# A nanobody against a DUF2283 protein: design review

A histidine on a β-strand sat at the centre of the site on this target, a DUF2283 domain-containing protein from Actinomycetes. All complexes of target and binder were modelled, so both structures and outcomes are predictions, not measurements.

Target sequence: MPSFVVEYNRRTGAVHVTEFATSGEGVRRRLELERVRVNKDIEIVSLVSDSIETVRRTHSRYFARELAPQ

Starting nanobody: QVQLVESGGGLVQAGGSLRLSCAASGLTVSKYTMAWFRRAPGKEREFVAAIKAFFGNTYYADSVKGRFTISRDHAKNTVSLQMNSLRPEDTAVYYCAAVPGYPSRGFYNPENYMYWGQGTRVTVSA

A model of the two together, with the target as the first chain:
């Protein structure tokens, strides 16, 4: 089952979503990103889901401000 | 090992058309945000067009909107740029670029792209 790694800036609402073929790949990517993360406003999660449509519906707060520039 | 290879550049008269192609290997184009950038002599890389991962929303620089169309072909794993109504100002080396997934913002910023092709030269004569 695929996984989606979400990098979300809680201050600006900017988001970056990446798909991986497995949950293990997603967890590995999340750990890499956390190891180098310096901006405390960035939230990183790995979500197991069958589709990006499902992620957007079940985790809508990550996408509420995705197009609102600052 | 991701590779992006551009083709389709050449010499064309103003008002003419060209179609650029970017063949991708080591990635699936629909899971990447794919973009075209260009560099004219003496200038920095400038954003031309992007197609976002997953749903395939497209974005264009104001200077090319209405004249250029970005598209992708899942079967061939390619991204294309159809360039119509070409002007001498469009003369540049055109680069294909890719980043996994999609950034909601900043897709016009070359620093956000992970993989780059070698470029294909487009010359538009008056």
């Amino acid at each position: 089952m695929p996984s989606f790694v979400v990098e979300y800036n809680r201050r600006t609402g900017a988001v970056h979503v990446t798909e991986f073929a497995t949950s293990g790949e997603g967890v590995r990517r999340r750990l890499e990103l956390e190891r180098v993360r310096v901006n405390k406003d960035i939230e990183i999660v790995s979500l197991v889901s069958d589709s990006i449509e499902t992620v957007r519906r079940t985790h809508s707060r990550y996408f509420a401000r995705e197009l609102a520039p600052q | 090992q991701v590779q992006l290879v551009e083709s389709g550049g050449g010499l064309v008269q103003a008002g003419g058309s060209l179609r650029l192609s970017c063949a991708a290997s080591g990635l699936t184009v629909s899971k990447y945000t794919m973009a075209w950038f260009r560099r004219a002599p003496g200038k920095e890389r400038e954003f031309v067009a992007a197609i976002k991962a997953f749903f395939g929303n497209t974005y264009y620089a104001d200077s090319v909107k209405g004249r250029f169309t970005i598209s992708r072909d899942h079967a061939k794993n390619t991204v294309s740029l159809q360039m119509n109504s070409l002007r001498p100002e469009d003369t540049a080396v055109y680069y294909c670029a890719a980043v996994p997934g999609y950034p909601s913002r900043g897709f016009y910023n070359p620093e956000n792209y992970m993989y780059w092709g070698q470029g294909t030269r487009v010359t538009v004569s008056a």

Numbering runs sequentially along each chain and follows no antibody scheme. In the starting model, the binder's CDR3 lay along the strand carrying that histidine, target H16, and paired with the backbone of its neighbours V15 and V17. In CDR2, binder F54 rested against target F4, V17, E19 and I52, while CDR1 also reached E19. Each step was made from the best design so far and ranked against it.

## The helix contact and the strand-pairing loop

Step 1 made F55I in CDR2, where the phenylalanine lay against target I52, E53 and R56. Computed binding went down sharply, and the variant could not be placed reliably on the target. A shorter, β-branched side chain probably could not cover this helix surface as the flat ring had.

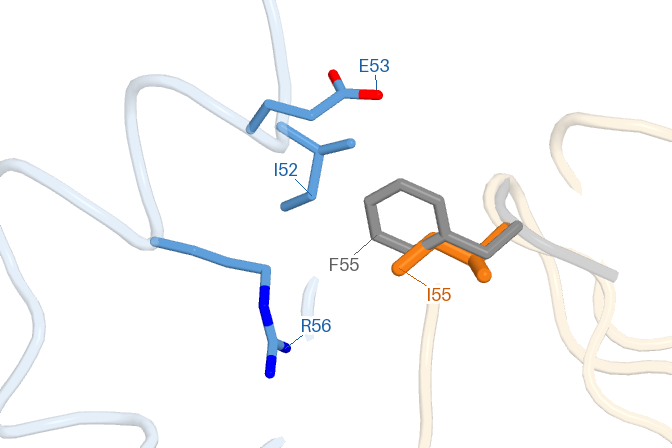
F55I overlaid on the earlier pose, with the old side chain gray, the new one orange and target I52, E53 and R56 blue. Only one of the repeated predictions is pictured each time, with dashes for its possible hydrogen bonds; the text follows the consensus of the predictions, so the two can differ.

Step 2 tried P100H/Y102L in CDR3. The proline's backbone hydrogen-bonded to target H16, while the tyrosine paired backbones with target V17, leaned on it, and hydrogen-bonded to R56 and E66. The result was a large predicted loss, with no dependable binding geometry. Leucine cannot make the tyrosine's side-chain hydrogen bonds, a plausible cause, although this step did not separate the two substitutions.

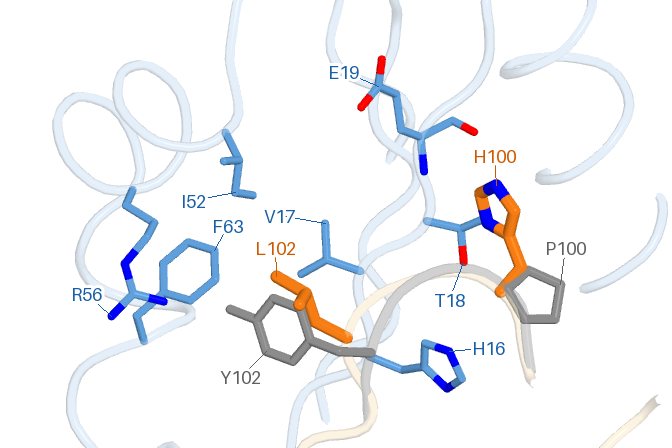
P100H/Y102L overlaid on the earlier pose, near target H16, V17, T18 and R56.

Step 3, P100R/Y102R, put arginines at the same two strand-facing positions. The variant was predicted to bind far worse, and its contacts were uncertain. An arginine at binder position 102 may have been repelled by target R56, though either substitution could have been responsible.

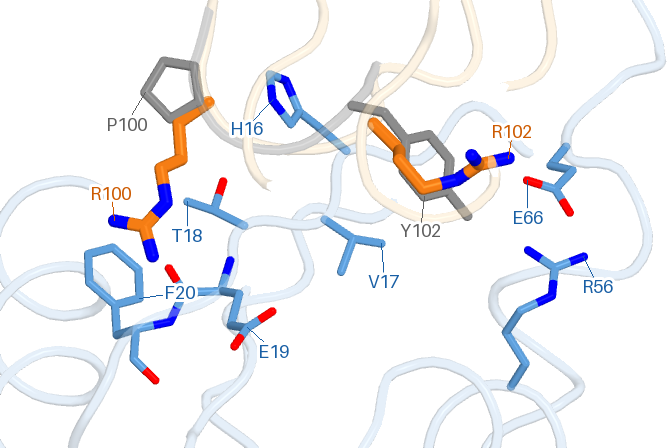
P100R/Y102R overlaid on the earlier pose, near target H16, V17, R56 and E66.

Step 4 was R105K. The arginine hydrogen-bonded to the backbone of target T12 and R65 and lay against A14 and A68. The substitution was expected to hurt badly, and no trustworthy complex emerged. Since lysine kept the charge, the position probably depended on the guanidinium group, whose breadth lets it bridge separate stretches of backbone.

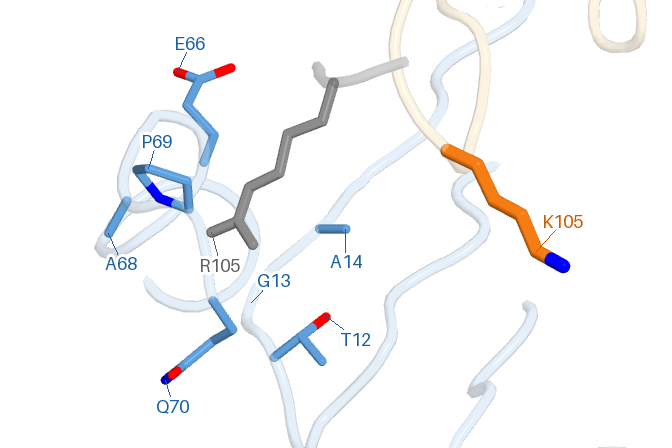
R105K overlaid on the earlier pose, near target T12, A14 and A68.

Step 5 made S104R. The serine hydrogen-bonded to the backbone of target V15 through both its main chain and its hydroxyl, and nestled against V15 and E66. Computed binding fell steeply, leaving the binder's placement in doubt. Arginine might in principle pair with target E66, but was probably too large to fit so close to the strand.

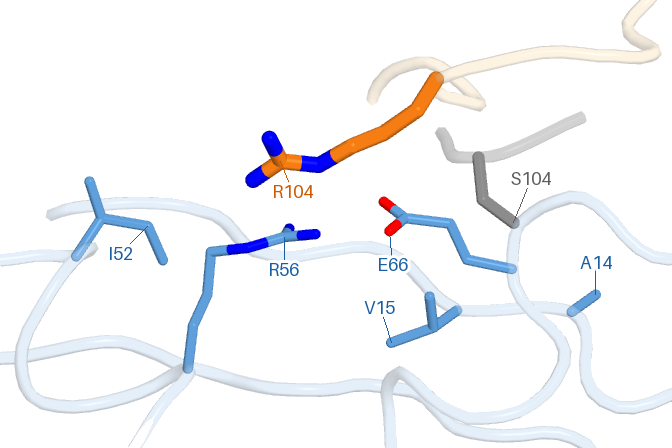
S104R with target A14, V15, R56 and E66.

Step 6, F55V/S104K, changed both the ring on the target helix and the serine beside target V15. A large predicted loss followed, with no settled arrangement of the chains. Each position had already fared poorly when changed alone, so reduced helix coverage and crowding at the strand may both have contributed.

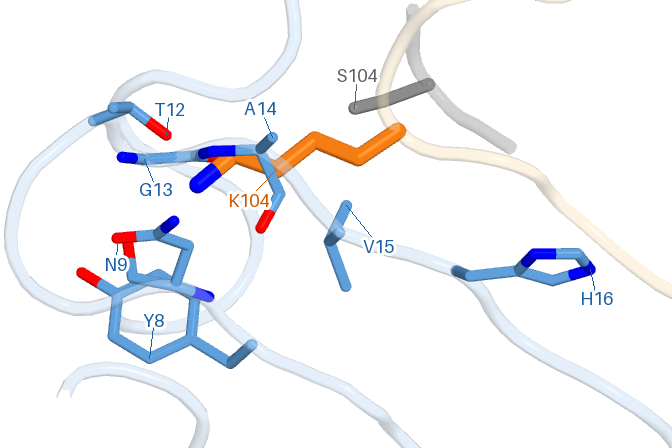
S104K overlaid on the earlier pose, near target A14, V15 and H16.

## The rim of the site and the centre of CDR3

Step 7 combined K52E/G101P. Binder K52, in CDR2, had no lasting contact with the target, and G101 only grazed target H16, V17 and T18. The pair was predicted to bind far worse and gave no reliable complex. Proline may have distorted the loop, but an indirect effect of the charge reversal could not be excluded.

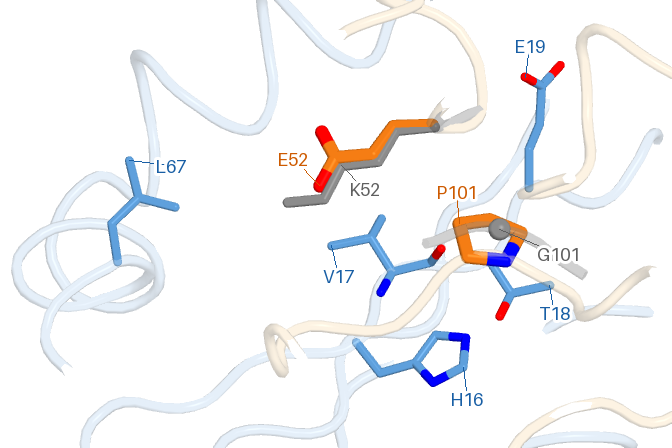
K52E/G101P overlaid on the earlier pose, near target H16, V17, T18 and E19.

Step 8 made Y108R, at a CDR3 tyrosine that had no lasting contact with the target. Computed binding went up, and this variant became the best design so far. The arginine only brushed Q70, the target's last residue, too faint a contact to explain the gain. Y108R was carried forward.

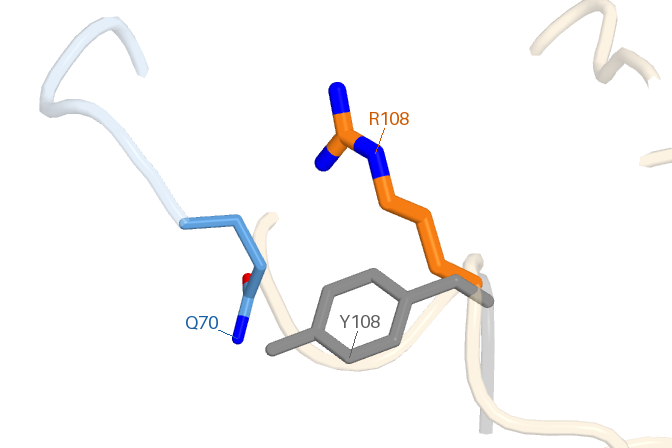
Y108R with target Q70.

Step 9 tried P100V/S104I, replacing the residues hydrogen-bonded to target H16 and V15, respectively. It was expected to hurt greatly, and the new contacts could not be established. Isoleucine has no hydroxyl to offer the target backbone and adds bulk beside it, a likely cause, though the valine's share was unknown.

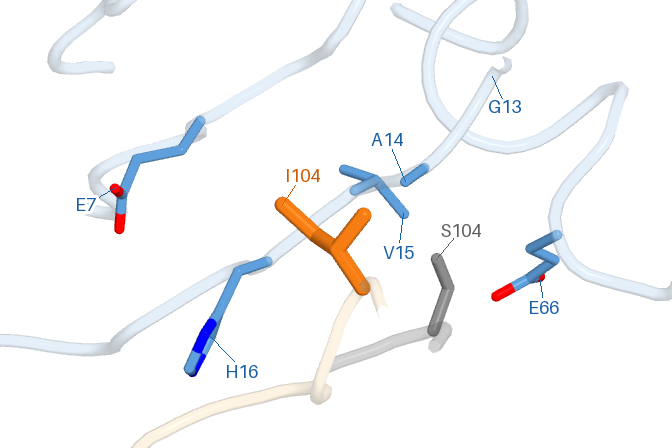
S104I overlaid on the earlier pose, near target A14, V15 and E66.

Step 10 was G101L/P103L. The glycine skimmed the target strand, and the proline rested on target H16. Computed binding dropped a long way, with no well-defined complex. Glycine permits unusual backbone angles and proline restricts them, so replacing both may have undone the loop shape that matched the strand.

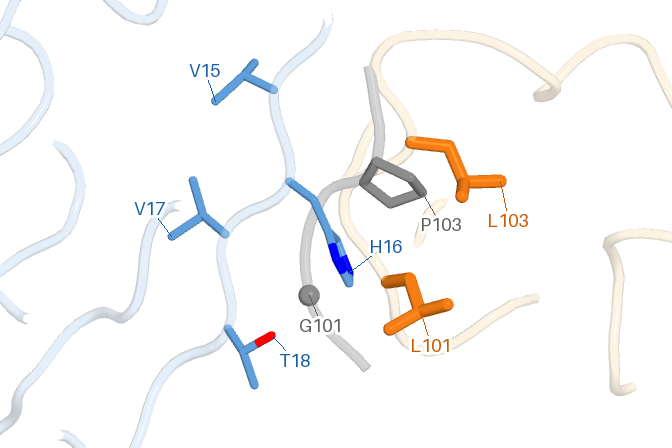
G101L/P103L with target V15, H16, V17 and T18.

Step 11 made P100R alone, at the proline whose backbone bonded to target H16. This was a large predicted loss, and the binder had no clear position on the target. Arginine can in principle keep a backbone bond, so its length or charge, perhaps combined with a looser loop, was the likelier problem.

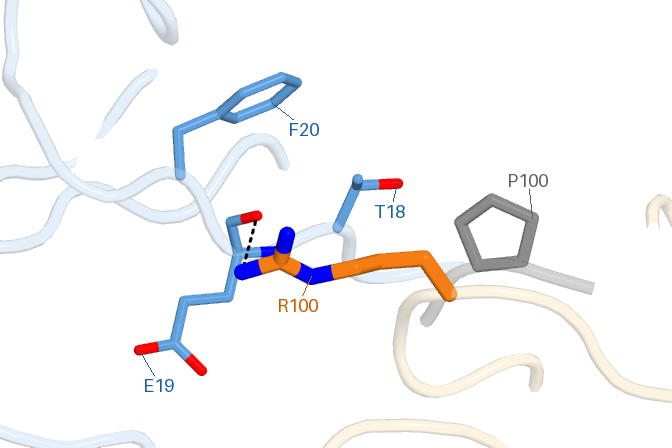
P100R with target T18, E19 and F20.

Step 12, P100A/R105H, changed that proline together with the arginine that bridged the backbones of target T12 and R65 and touched A14. The variant was predicted to bind much worse, and its interface was unresolved. Histidine was probably too short for the bridge, in keeping with the sensitivity seen in R105K, but the alanine was never tested alone.

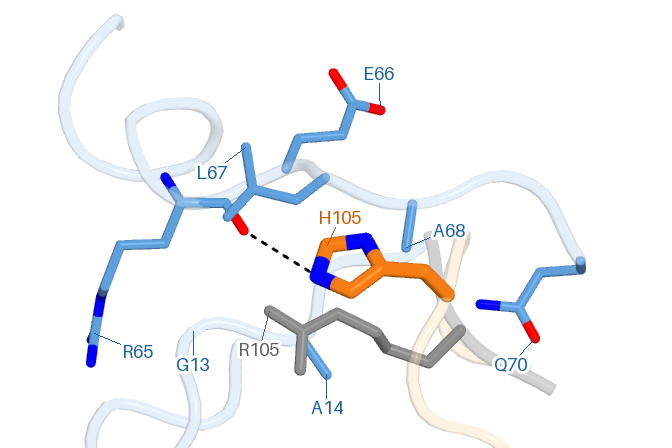
R105H with target G13, A14, R65 and E66.

Step 13 made P103G/S104T, at the proline lying on target H16 and the serine bonded to target V15. Computed binding went far down, without a credible docked arrangement. Threonine kept a hydroxyl, but its extra methyl may have crowded the strand. Alternatively, glycine may have cost the loop its stiffness and its contact with H16.

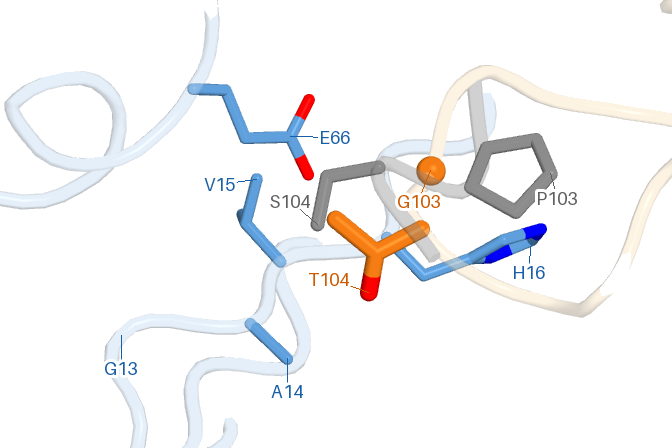
P103G/S104T with target A14, V15, H16 and E66.

## The CDR1 salt bridge and the adjoining strand

Step 14 tried K31Y/P100S. Binder K31 lay against target E19 and formed a salt bridge with it, while P100 bonded to target H16. The pair was expected to hurt severely, and the modelled placement was unreliable. Tyrosine cannot supply the charge that complemented E19, which may account for part of the loss.

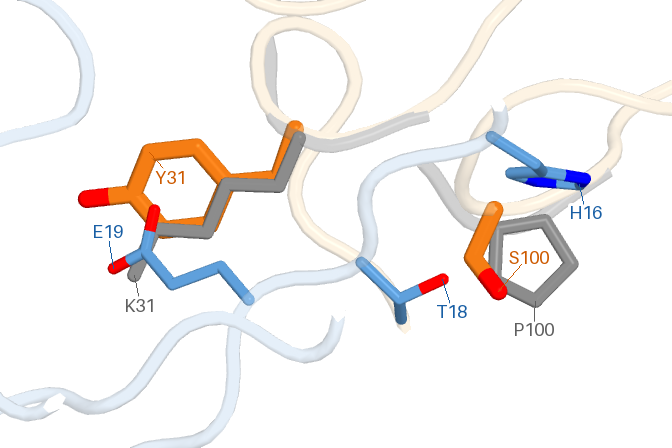
K31Y/P100S overlaid on the earlier pose, near target H16, T18 and E19.

Step 15, K31Y/G101A, changed the same lysine along with the glycine that skimmed target H16 to T18. Another large predicted loss resulted, with no interpretable contacts. The missing salt bridge was common to this step and the previous one, but each also altered CDR3, so neither isolated the lysine's role.

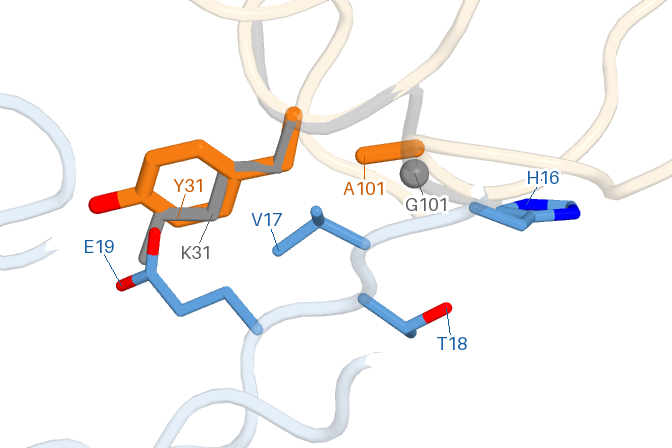
K31Y/G101A overlaid on the earlier pose, near target H16, V17, T18 and E19.

## CDR3 and its flanks

Step 16 made S104F/R108L, replacing the serine at target V15 and the arginine that brushed target Q70. The variant was predicted to bind far worse and could not be docked with confidence. A phenyl ring probably did not fit the serine's space, and removing the arginine may also have surrendered the gain of step 8.

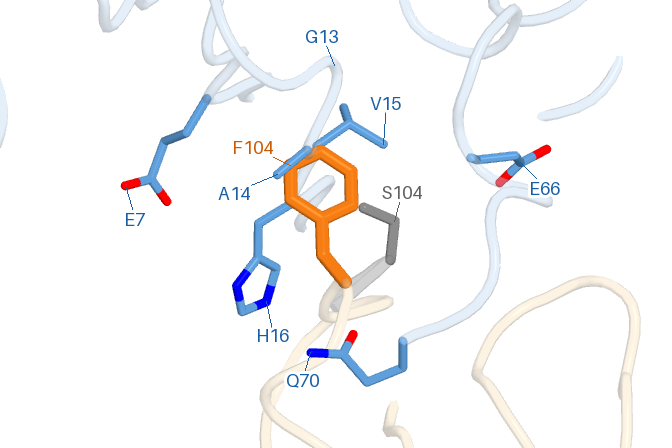
S104F overlaid on the earlier pose, near target A14, V15, H16 and E66.

Step 17 tried V99L/P100H. The valine made only glancing contact with target H16, to which the proline's backbone was hydrogen-bonded. The result was a predicted gain, and both substitutions joined Y108R in the best design so far. Binder L99 still only grazed H16, while H100 kept the backbone bond and also settled against target T18 and F20.

A compact aromatic ring may have suited that surface better than proline or the long, charged arginine of step 11. The new contacts pointed to the histidine, but leucine could have helped by supporting the loop, and neither was tested alone. The result also made Y102L the likelier cause of the loss in step 2.

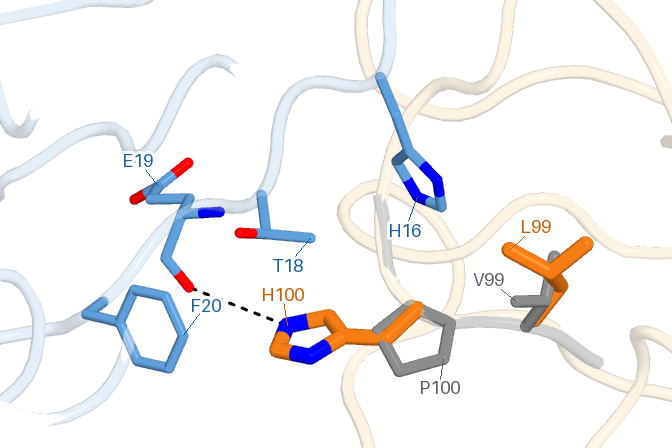
V99L/P100H with target H16, T18, E19 and F20.

Step 18 made G101N, at the glycine lying lightly against target H16, V17 and T18. Computed binding went down heavily, and no dependable complex was obtained. The glycine's faint contacts did not explain so large an effect. The loop probably needed its backbone freedom or its lack of a side chain, which would also fit the paired variants carrying proline, leucine or alanine there.

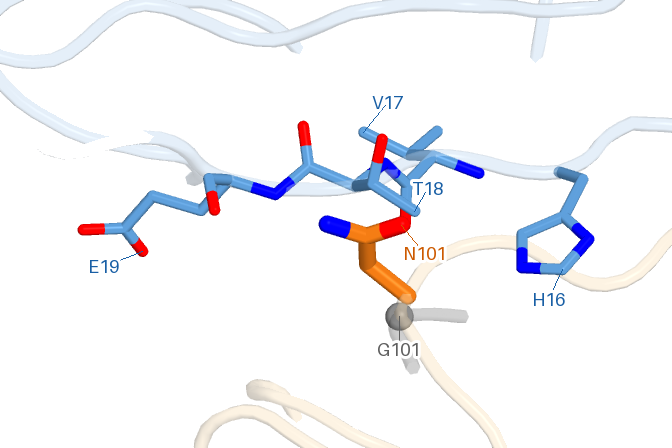
G101N overlaid on the earlier pose, near target H16, V17, T18 and E19.

## The whole interface

The best design overall was that of step 17, carrying V99L/P100H/Y108R. It was predicted to bind far better than the start, and its interface was modelled with moderate confidence. Most starting contacts persisted, although binder Y102 now leaned on target E66 in place of V17 and no longer bonded to R56, and binder R105 no longer lay against target A68.

Final sequence: QVQLVESGGGLVQAGGSLRLSCAASGLTVSKYTMAWFRRAPGKEREFVAAIKAFFGNTYYADSVKGRFTISRDHAKNTVSLQMNSLRPEDTAVYYCAALHGYPSRGFRNPENYMYWGQGTRVTVSA

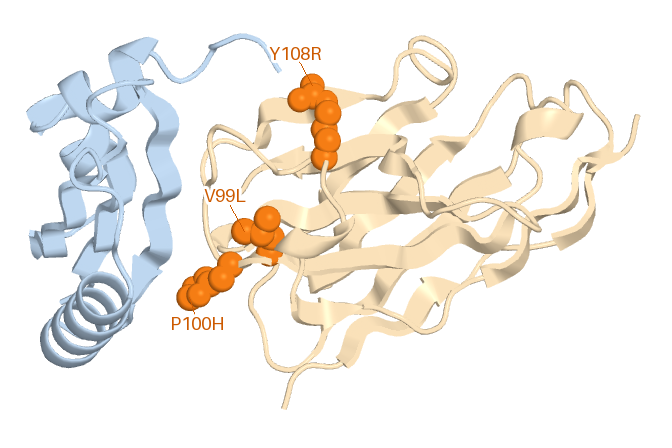
The final complex, with the target pale blue, the binder pale orange and side chains that differ from the start as orange spheres.

The predictions favored a binder whose CDR3 paired with the target strand from V15 to V17. That meant serine at binder position 104, small and able to bond to the backbone of target V15; tyrosine at 102, reaching target E66; and arginine at 105, bridging the backbones of target T12 and R65. Binder G101 and P103 probably maintained the loop's shape. Histidine at 100, facing target T18 and F20, was favored together with leucine at 99, and arginine was preferred to tyrosine at 108 for reasons the contacts left unclear.

Outside CDR3, the favored design kept aromatic rings at binder positions 54 and 55 around target I52, and lysine at 31 opposite target E19. Support for these choices was uneven: binder F54 was never varied, and K31, Y102 and P103 were changed only in pairs.

The predictions argued against larger side chains at binder positions 101 and 104, smaller branched ones at 55, arginine at 100, and even the conservative lysine at 105. Along this strand, close fit and hydrogen-bond geometry appeared to matter more than added positive charge.